Designing a minibinder against a STAS/SEC14 domain-containing protein

The surface covered by the binder consists of a short helical stretch with exposed proline, isoleucine and threonine side chains, flanked by loops that carry several arginines. It belongs to our target, a STAS/SEC14 domain-containing protein from Actinomycetota. Every structure and outcome here is computed, and none has been checked by experiment.

Target sequence: MFDSINLRDEPVPDLLVVVRLGSNTLLDEHLAKSTAECHARWGIWGFSVLEVPGGDFDALARLRPIVTTRRRLLVAHGADLVASGFPLLPTLDGPHWTVTLAAPTVEVFAEVRSHFEGPIENPAWIGRPPPVA

Starting binder, 88 residues: MDEIVELIEKLAEKSKNPNTAWNFLAYFYPRLSGKLKEAREKAKELLEKLSQYIDEDEDDEYEEDEDDEEVDEIATRLNSLIDELDSQ

Here is the predicted structure of the unmutated complex.
């Protein structure tokens, strides 16, 4: 029995920009793990992404402070994902979305990965400052 | 104010990756001033302790699907408490 998926009442915005944290987090081994965990939880194949509200990476970091700890991001347009057969579900709390896949196969992984650009340097990353005094 | 010290300690403990723990503490450290001296001293202690385990090449290898939700909730609570004190 799967957990209830509690979708927010939130349609996909026209200008939805999403990020995946980390430069290697869409490799086949990562996607295989993420889709298996998503399927075990909700009975769907998918992986987590975060919405960049209004293109404001600092706003994202305030909503999800973990973002400040990741140096690089992979970026996609939600509209491109949806148009290519990867619906986005507004899961958990905002800014979280689940990108859904038809199957957890390497062919599907390659296709969804092809819509992400980067890695880019995360504008909200705090850097590596010298040790504090 | 004891809660902020406890959350700082918990943040470092629950961050399974030393890089993540260090990065979180570095984010909060400059915001722990004034009435928050104990929390600031704890954060400084942890930053110094963790610095020997940092590997800059691992700053973007962390998997989002690990227990990050718990750690992120701790960090969000810290943000709220610090913001509340700044508004006084």
């Amino acid at each position: 029995m799967f957990d209830s998926i509690n979708l927010r009442d939130e349609p996909v915005p026209d200008l939805l920009v999403v990020v995946r944290l980390g430069s290697n987090t869409l490799l086949d081994e990562h996607l295989a793990k993420s889709t298996a965990e998503c399927h075990a939880r909700w009975g769907i194949w998918g992986f987590s992404v975060l919405e960049v509200p209004g293109g404001d990476f600092d706003a994202l970091a305030r909503l999800r402070p973990i973002v400040t700890t990741r140096r690089r991001l992979l970026v996609a347009h939600g509209a491109d994902l949806v148009a290519s057969g990867f619906p986005l579900l507004p899961t958990l709390d905002g800014p979280h979305w689940t990108v859904t896949l038809a199957a957890p196969t390497v062919e599907v992984f390659a296709e969804v990965r092809s819509h992400f650009e980067g890695p880019i340097e995360n504008p909200a990353w705090i850097g590596r400052p010298p040790p504090v005094a | 104010m004891d809660e902020i010290v406890e959350l700082i300690e918990k943040l470092a403990e629950k961050s399974k990756n030393p890089n993540t723990a260090w990065n979180f503490l570095a984010y909060f450290y400059p915001r722990l001033s004034g009435k928050l001296k104990e929390a600031r001293e704890k954060a400084k202690e942890l930053l110094e302790k963790l610095s020997q385990y940092i590997d800059e090449d691992e700053d973007d290898e962390y998997e989002e699907d690990e227990d990050d939700e718990e750690v992120d909730e701790i960090a969000t609570r810290l943000n709220s408490l610090i913001d509340e004190l700044d508004s006084q």

The binder meets the target with its second helix, its fourth helix and a long acidic loop. Each trial mutates the reference, meaning the best design so far, and is compared with it. Mutations are always in the binder, and the starting design is the first reference.

1. Could F24→R cost the binder some of its grip on the target? Yes, the predicted grip loosens sharply. F24, in the second helix, rests against the target's P65, I66 and T69, and with arginine there the complex cannot be modelled reliably. A charged side chain is probably a poor substitute for an aromatic ring on this largely nonpolar patch.

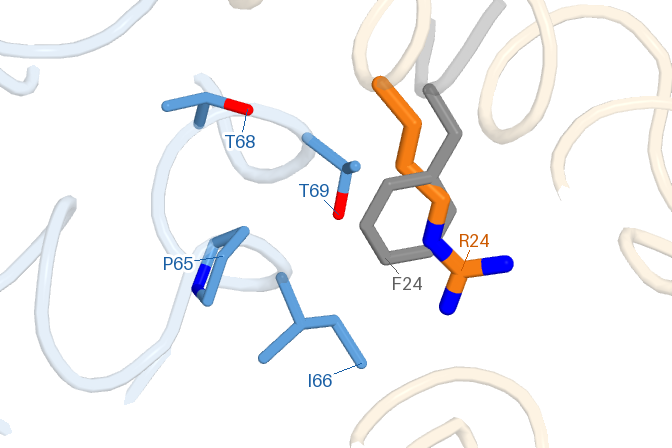
F24→R beside the target's P65, I66, T68 and T69, with the old side chain gray, the new one orange and target residues blue. In every panel, a dashed line is a polar contact in that particular model; the text counts only contacts that most of the models share.

2. Were the binder to carry N23→Q/E64→K/A75→K, how would it fare against the reference? Likely far worse. In the reference, N23 hydrogen-bonds to the target's R128 and T69 backbone, loop residue E64 pairs with the target's R20, and A75 in the fourth helix touches the target's P65. The variant finds no dependable placement. Lysines may be unwelcome near these arginines, but no single mutation can be blamed.

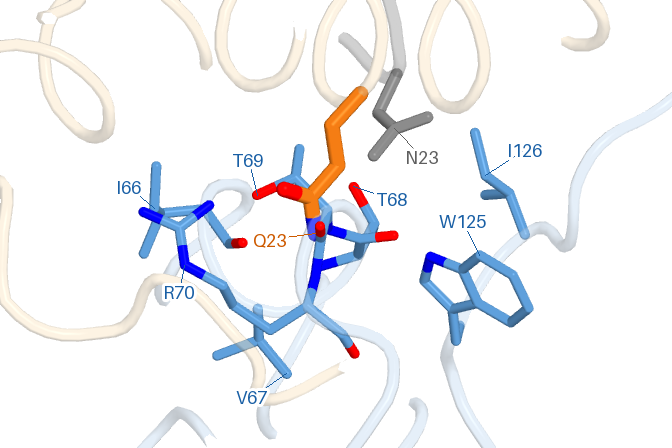
N23→Q overlaid on the earlier design's pose, near the target's T69, R70, W125 and I126.

3. Does F24→Y leave the binder's affinity intact? Yes, predicted affinity is about the same, and the reference stands. Tyrosine meets the target's P65, I66 and T69 just as phenylalanine does. Taken with the arginine trial, this suggests that the patch favors a ring and can accommodate an added hydroxyl.

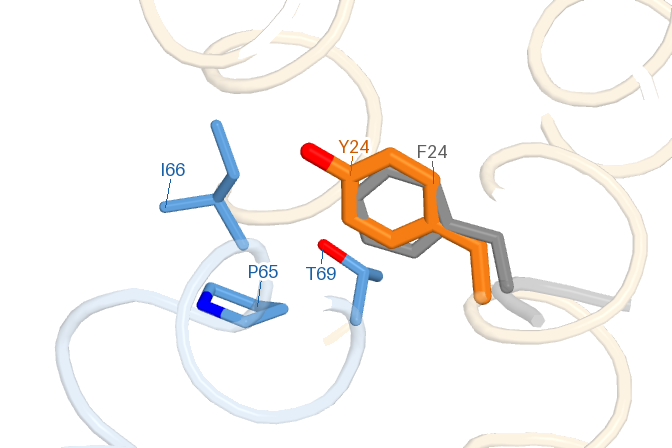
F24→Y with the target's P65, I66 and T69.

4. How would you characterise the impact of L47→G on the bound state? The modelled bound state is destabilised. L47, in the third helix, has no persistent contact with the target, yet the glycine variant cannot be placed with confidence. Interface contacts do not explain this. Glycine removes a hydrophobic side chain and favors helices poorly, so the binder's own fold may suffer.

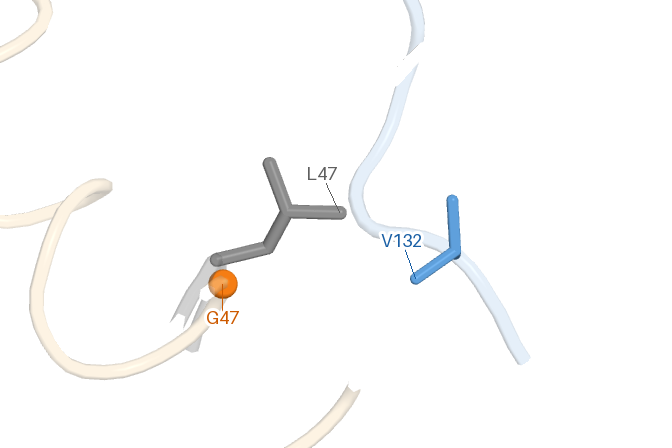
L47→G overlaid on the earlier design's pose, with the target's V132.

5. Could D72→Y weaken the binder's hold? Yes, the hold is predicted to loosen. From the fourth helix, D72 forms a salt bridge with the target's R64, lies against I66 and hydrogen-bonds to its backbone. With tyrosine, no trustworthy arrangement emerges. A bulky, rigid ring may not fit this spot.

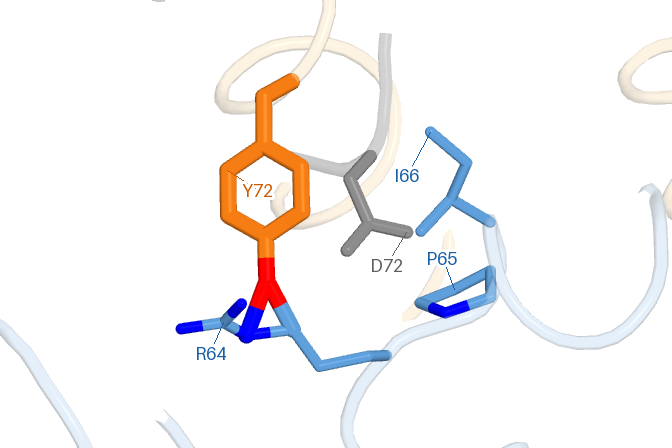
D72→Y with the target's R64, P65 and I66.

6. With I54→T, how would the binder compare with the reference? Likely on par. I54, in the long loop, leans on the target's R128, whereas the smaller, more polar threonine makes no lasting contact. That nonpolar touch appears to contribute little, and the reference is unchanged.

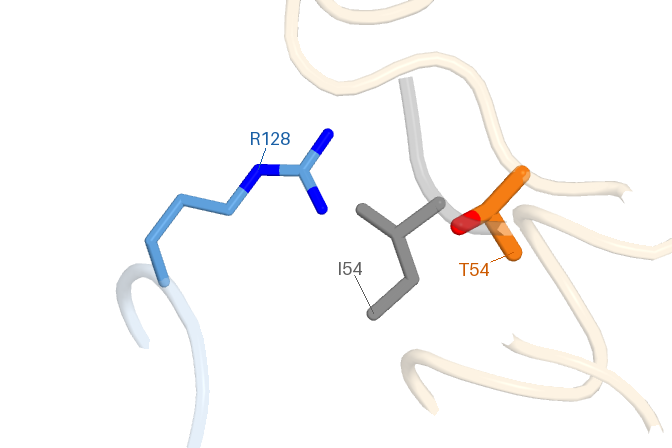
I54→T with the target's R128.

7. Is affinity preserved by E64→Q? Yes, it is predicted to hold steady, so the reference stays. Removing the charge ends the salt bridge with the target's R20, and the glutamine settles against the target's L21 and L50 instead. Either the bridge is worth little or the new contacts make up for it.

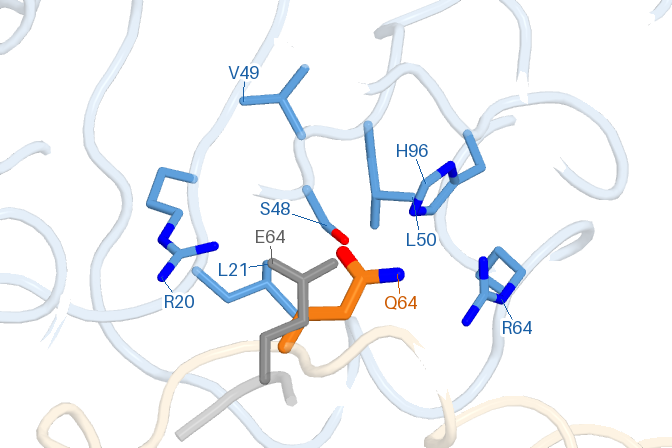
E64→Q among the target's R20, L21 and L50.

8. What does D60→E/D68→E/D72→N do to the bound state? The computed bound state is essentially unaltered. D60 has hydrogen bonds to the target's S23 and a salt bridge to its R72, while E60 only grazes the target's G22 and T25. E68 stays against the target's I66 but loses the bridge to R70. N72 keeps the hydrogen bond to the I66 backbone and gives up the bridge to R64. These ion pairs seem dispensable here, but the reference is not displaced.

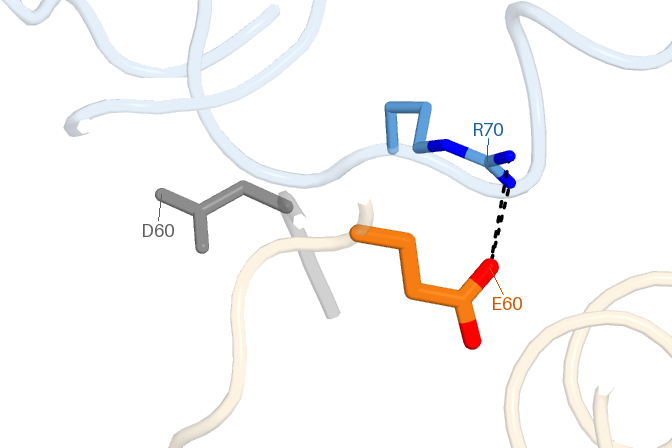
D60→E with the target's R70, the old binder overlaid on the new pose.

9. Could D72→M cost the binder some grip? No, the predicted grip stays as before, as does the reference. Methionine keeps contact with the target's I66 while losing aspartate's salt bridge and hydrogen bond. Elsewhere, the binder's Y27 reaches the target's P65 and its N79 bonds to the R62 backbone, which may compensate. A flexible chain is perhaps easier to house here than tyrosine's ring.

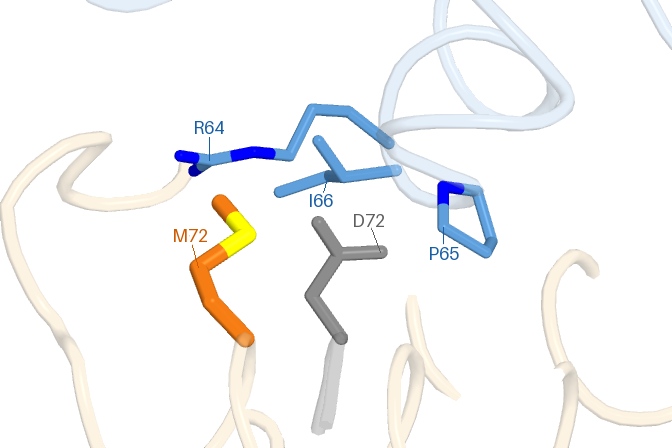
D72→M with the target's R64, P65 and I66.

10. Were the binder to carry T20→V/W22→N/Y62→F, how would it fare? Likely level with the reference, which remains in place. In the second helix, V20 exchanges threonine's hydrogen bond to the target's R70 for contact with T69. N22 only brushes the target's R128, where tryptophan covers both R128 and P129. In the loop, F62 meets R70 as tyrosine does. Even the loss of the large tryptophan is tolerated in this combination, although gains and losses could be cancelling.

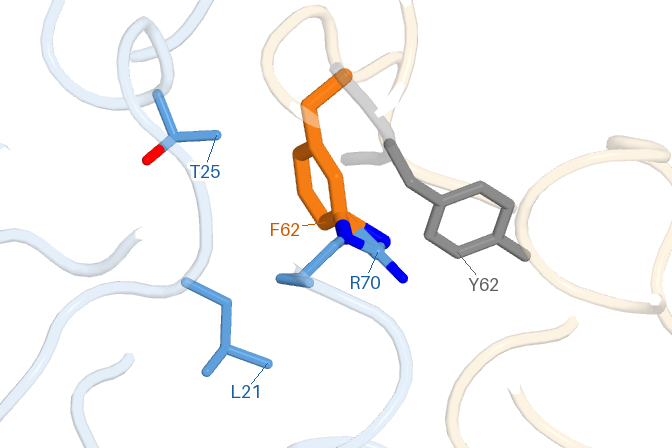
Y62→F with the target's L21, T25 and R70.

11. Does E56→D leave affinity intact? Yes, predicted affinity hardly moves, and the reference is kept. Loop residue E56 skims the target's R128, and the shorter aspartate forms a salt bridge with it. Meanwhile the binder's E63 loses its bridge to the target's K33, so one exposed ion pair may simply be replacing another.

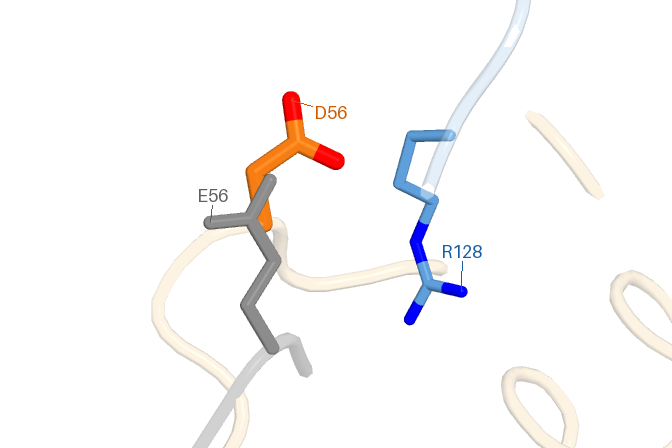
E56→D with the target's R128.

12. How does E61→R affect the bound state? The modelled bound state is stabilised, and this variant becomes the reference. E61 has no regular partner on the target, and arginine only grazes the target's N24, so direct contact explains little. Elsewhere, the binder's D59 gains a backbone hydrogen bond with the target's R71, and its N23 reaches I126. A positive charge among so many acidic residues may help the loop adopt a useful shape.

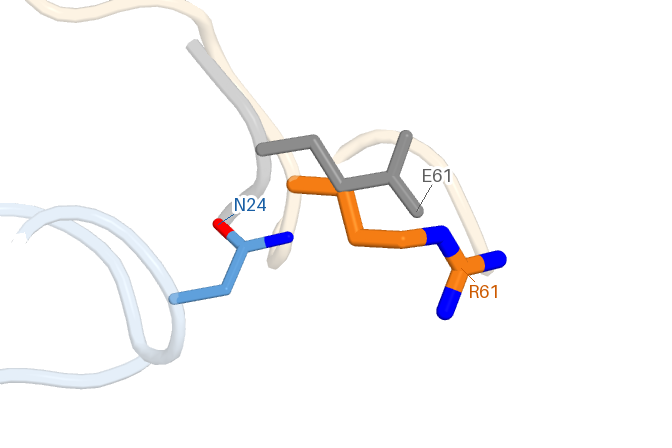
E61→R with the target's N24.

13. Could N23→D loosen the binder's grip? No, the predicted grip tightens, and the mutation joins R61 in a new reference. Aspartate keeps asparagine's contacts with the target's T69 and I126. It loses the hydrogen bond to the T69 backbone, but gains one to W125 and turns the hydrogen bond with R128 into a salt bridge. The shape hardly changes, so the likely benefit is a negative charge placed between a tryptophan and an arginine, both hydrogen-bond donors.

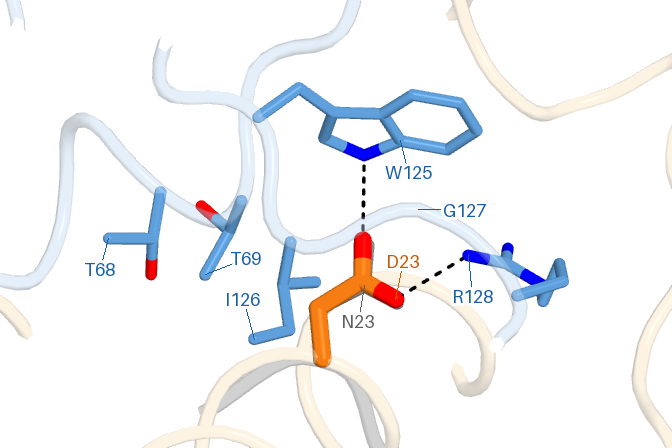
N23→D with the target's T69, W125, I126 and R128.

14. With R61→D, how would the binder fare against the reference? Likely far worse. R61 has no stable target contact in this reference, while aspartate hydrogen-bonds to the target's N24 and the S23 backbone. However, the binder's D59 loses its salt bridge to the target's R71, and D23 loses touch with I126. Arginine has now outperformed both acids at position 61, which suggests that the loop's charge or shape matters more than this residue's own bonds.

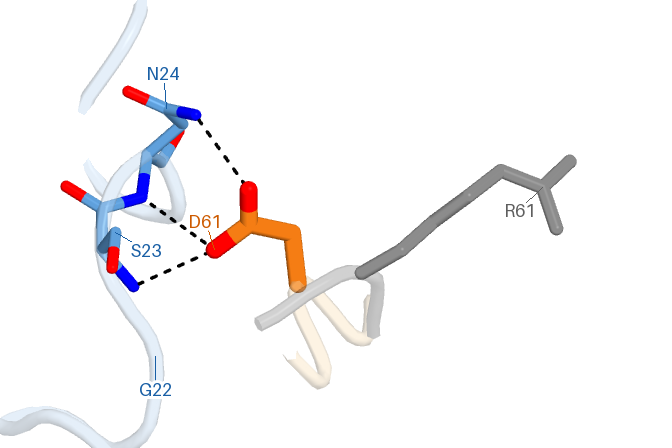
R61→D with the target's G22, S23 and N24.

15. Does affinity survive D72→E intact? No, predicted affinity drops. Glutamate retains both the salt bridge to the target's R64 and the contact with I66, so the contacts offer no clear reason. Length alone is no explanation either, since methionine is tolerated in an earlier reference. Keeping the charge evidently does not guarantee an equivalent design.

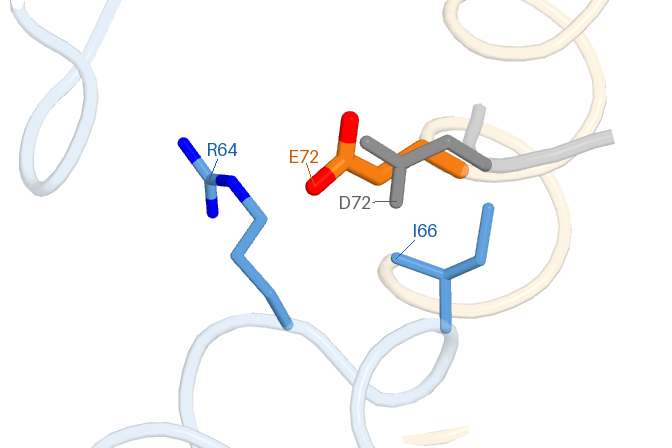
D72→E with the target's R64 and I66.

16. What is the impact of N19→R/D23→H/L46→I on the bound state? It is strongly destabilised in the prediction. H23 lies against the target's T69, W125, I126 and G127, but lacks aspartate's hydrogen bond to W125 and bridge to R128. R19 loses asparagine's light touch on R128, and position 46 stays off the interface with either side chain. Removing an acid and adding a base near R128 is a plausible cause, though the mutations' effects cannot be separated.

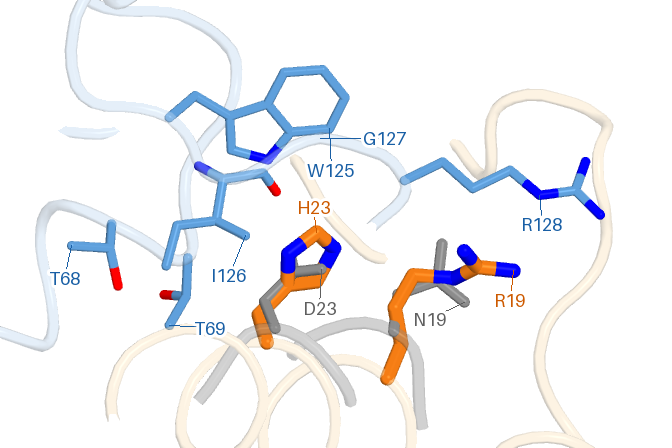
D23→H and N19→R with the target's T69, W125, I126, G127 and R128.

17. Could F24→Y/E64→I/N79→S cost the binder some of its hold? No, the hold is predicted to tighten, and all three mutations enter the reference. Y24 keeps the ring against the target's P65, I66 and T69. Position 64 stays marginal, brushing the target's H30 before and R70 after. S79, in the fourth helix, preserves asparagine's contact with P65 and hydrogen bond to the target's R62 backbone. The binder's Y27 also reaches the target's A61, and its Y62 reaches N24. F24→Y alone is neutral in the starting design, so the gain can be credited only to the set.

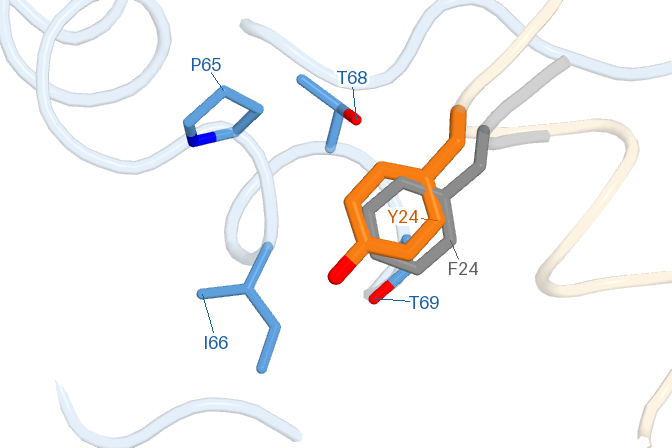
F24→Y with the target's P65, I66, T68 and T69.

18. Were the binder to carry M1→N/D23→N/S80→K, how would it fare? Likely far worse than the reference. Positions 1 and 80 do not engage the target before or after. N23 still touches the target's T69, but loses the bond to W125 and has only a hydrogen bond to R128 in place of the salt bridge. This mirrors trial 13 and makes position 23 the likeliest cause, though the other mutations may contribute.

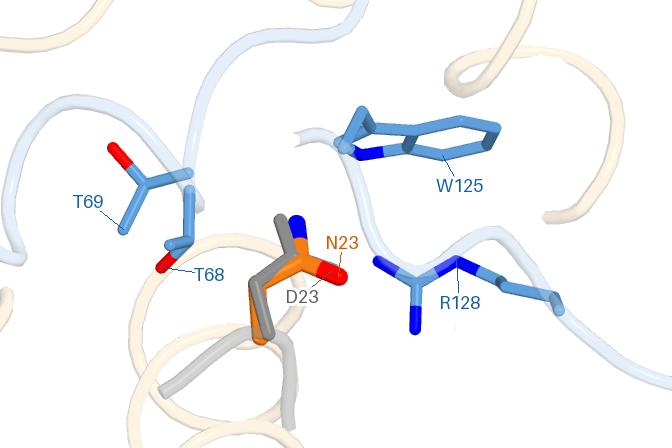
D23→N with the target's T68, T69, W125 and R128.

19. Does N19→E leave the binding affinity intact? No, predicted affinity falls steeply. N19, in the second helix, rests against the target's R128, and glutamate forms no lasting contact in its place. The binder moves on the target, with Y27 leaving the target's A61 and Y62 leaving N24. An acid near an arginine need not pair with it, and a longer, charged side chain may instead disturb the local fit.

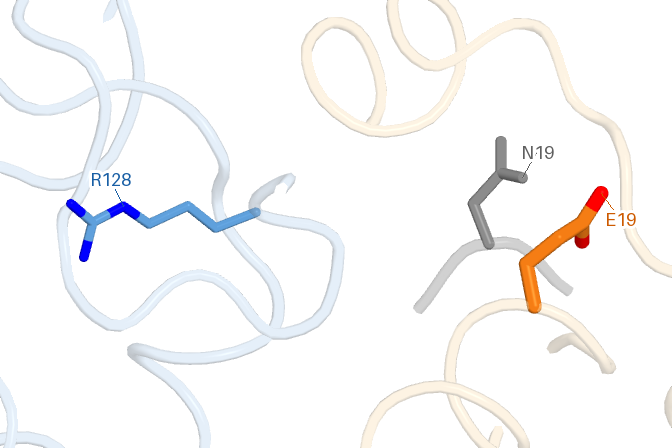
N19→E with the target's R128.

The best design overall is that of trial 17, which carries N23→D/F24→Y/E61→R/E64→I/N79→S. It is predicted to bind far better than the starting design, and its interface is modelled with confidence.

Final binder: MDEIVELIEKLAEKSKNPNTAWDYLAYFYPRLSGKLKEAREKAKELLEKLSQYIDEDEDDRYEIDEDDEEVDEIATRLSSLIDELDSQ

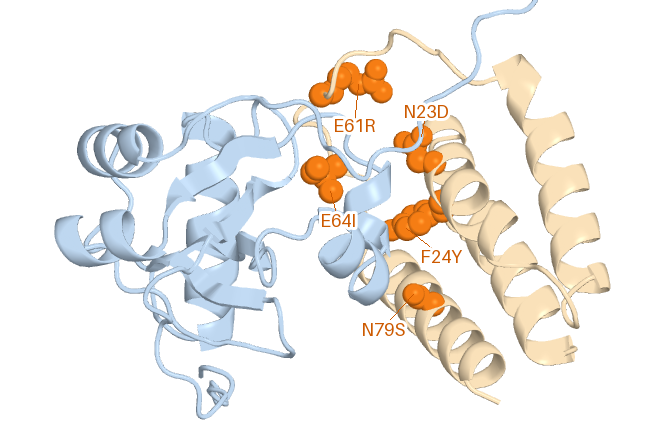
The whole final complex, with the target pale blue, the binder pale orange and side chains that differ from the start as orange spheres.

What does this target want from a binder? The predictions favor an interface carried by the second helix. Binder position 24 suits an aromatic ring, phenylalanine or tyrosine, against the target's P65, I66 and T69, with Y27 and F28 extending the cover over P65. Position 23 suits aspartate, which engages the target's W125 and R128 together. Position 19 does best as asparagine, since both variants with a long, charged residue there fare much worse.

Along the fourth helix, the binder's D68, D72 and D83 pair with the target's R70, R64 and R62, while small A75 and S79 sit against P65. At position 72 the predictions favor keeping aspartate, tolerate methionine, and disfavor tyrosine and glutamate. In the long loop they favor arginine over an acid at position 61, despite its scant contact, and allow some latitude at 54, 56 and 64.

They also argue against arginine at 24, glycine at 47, and adding acids merely because the target is rich in arginine. On this surface, the computed value of a charge depends on exactly where it sits.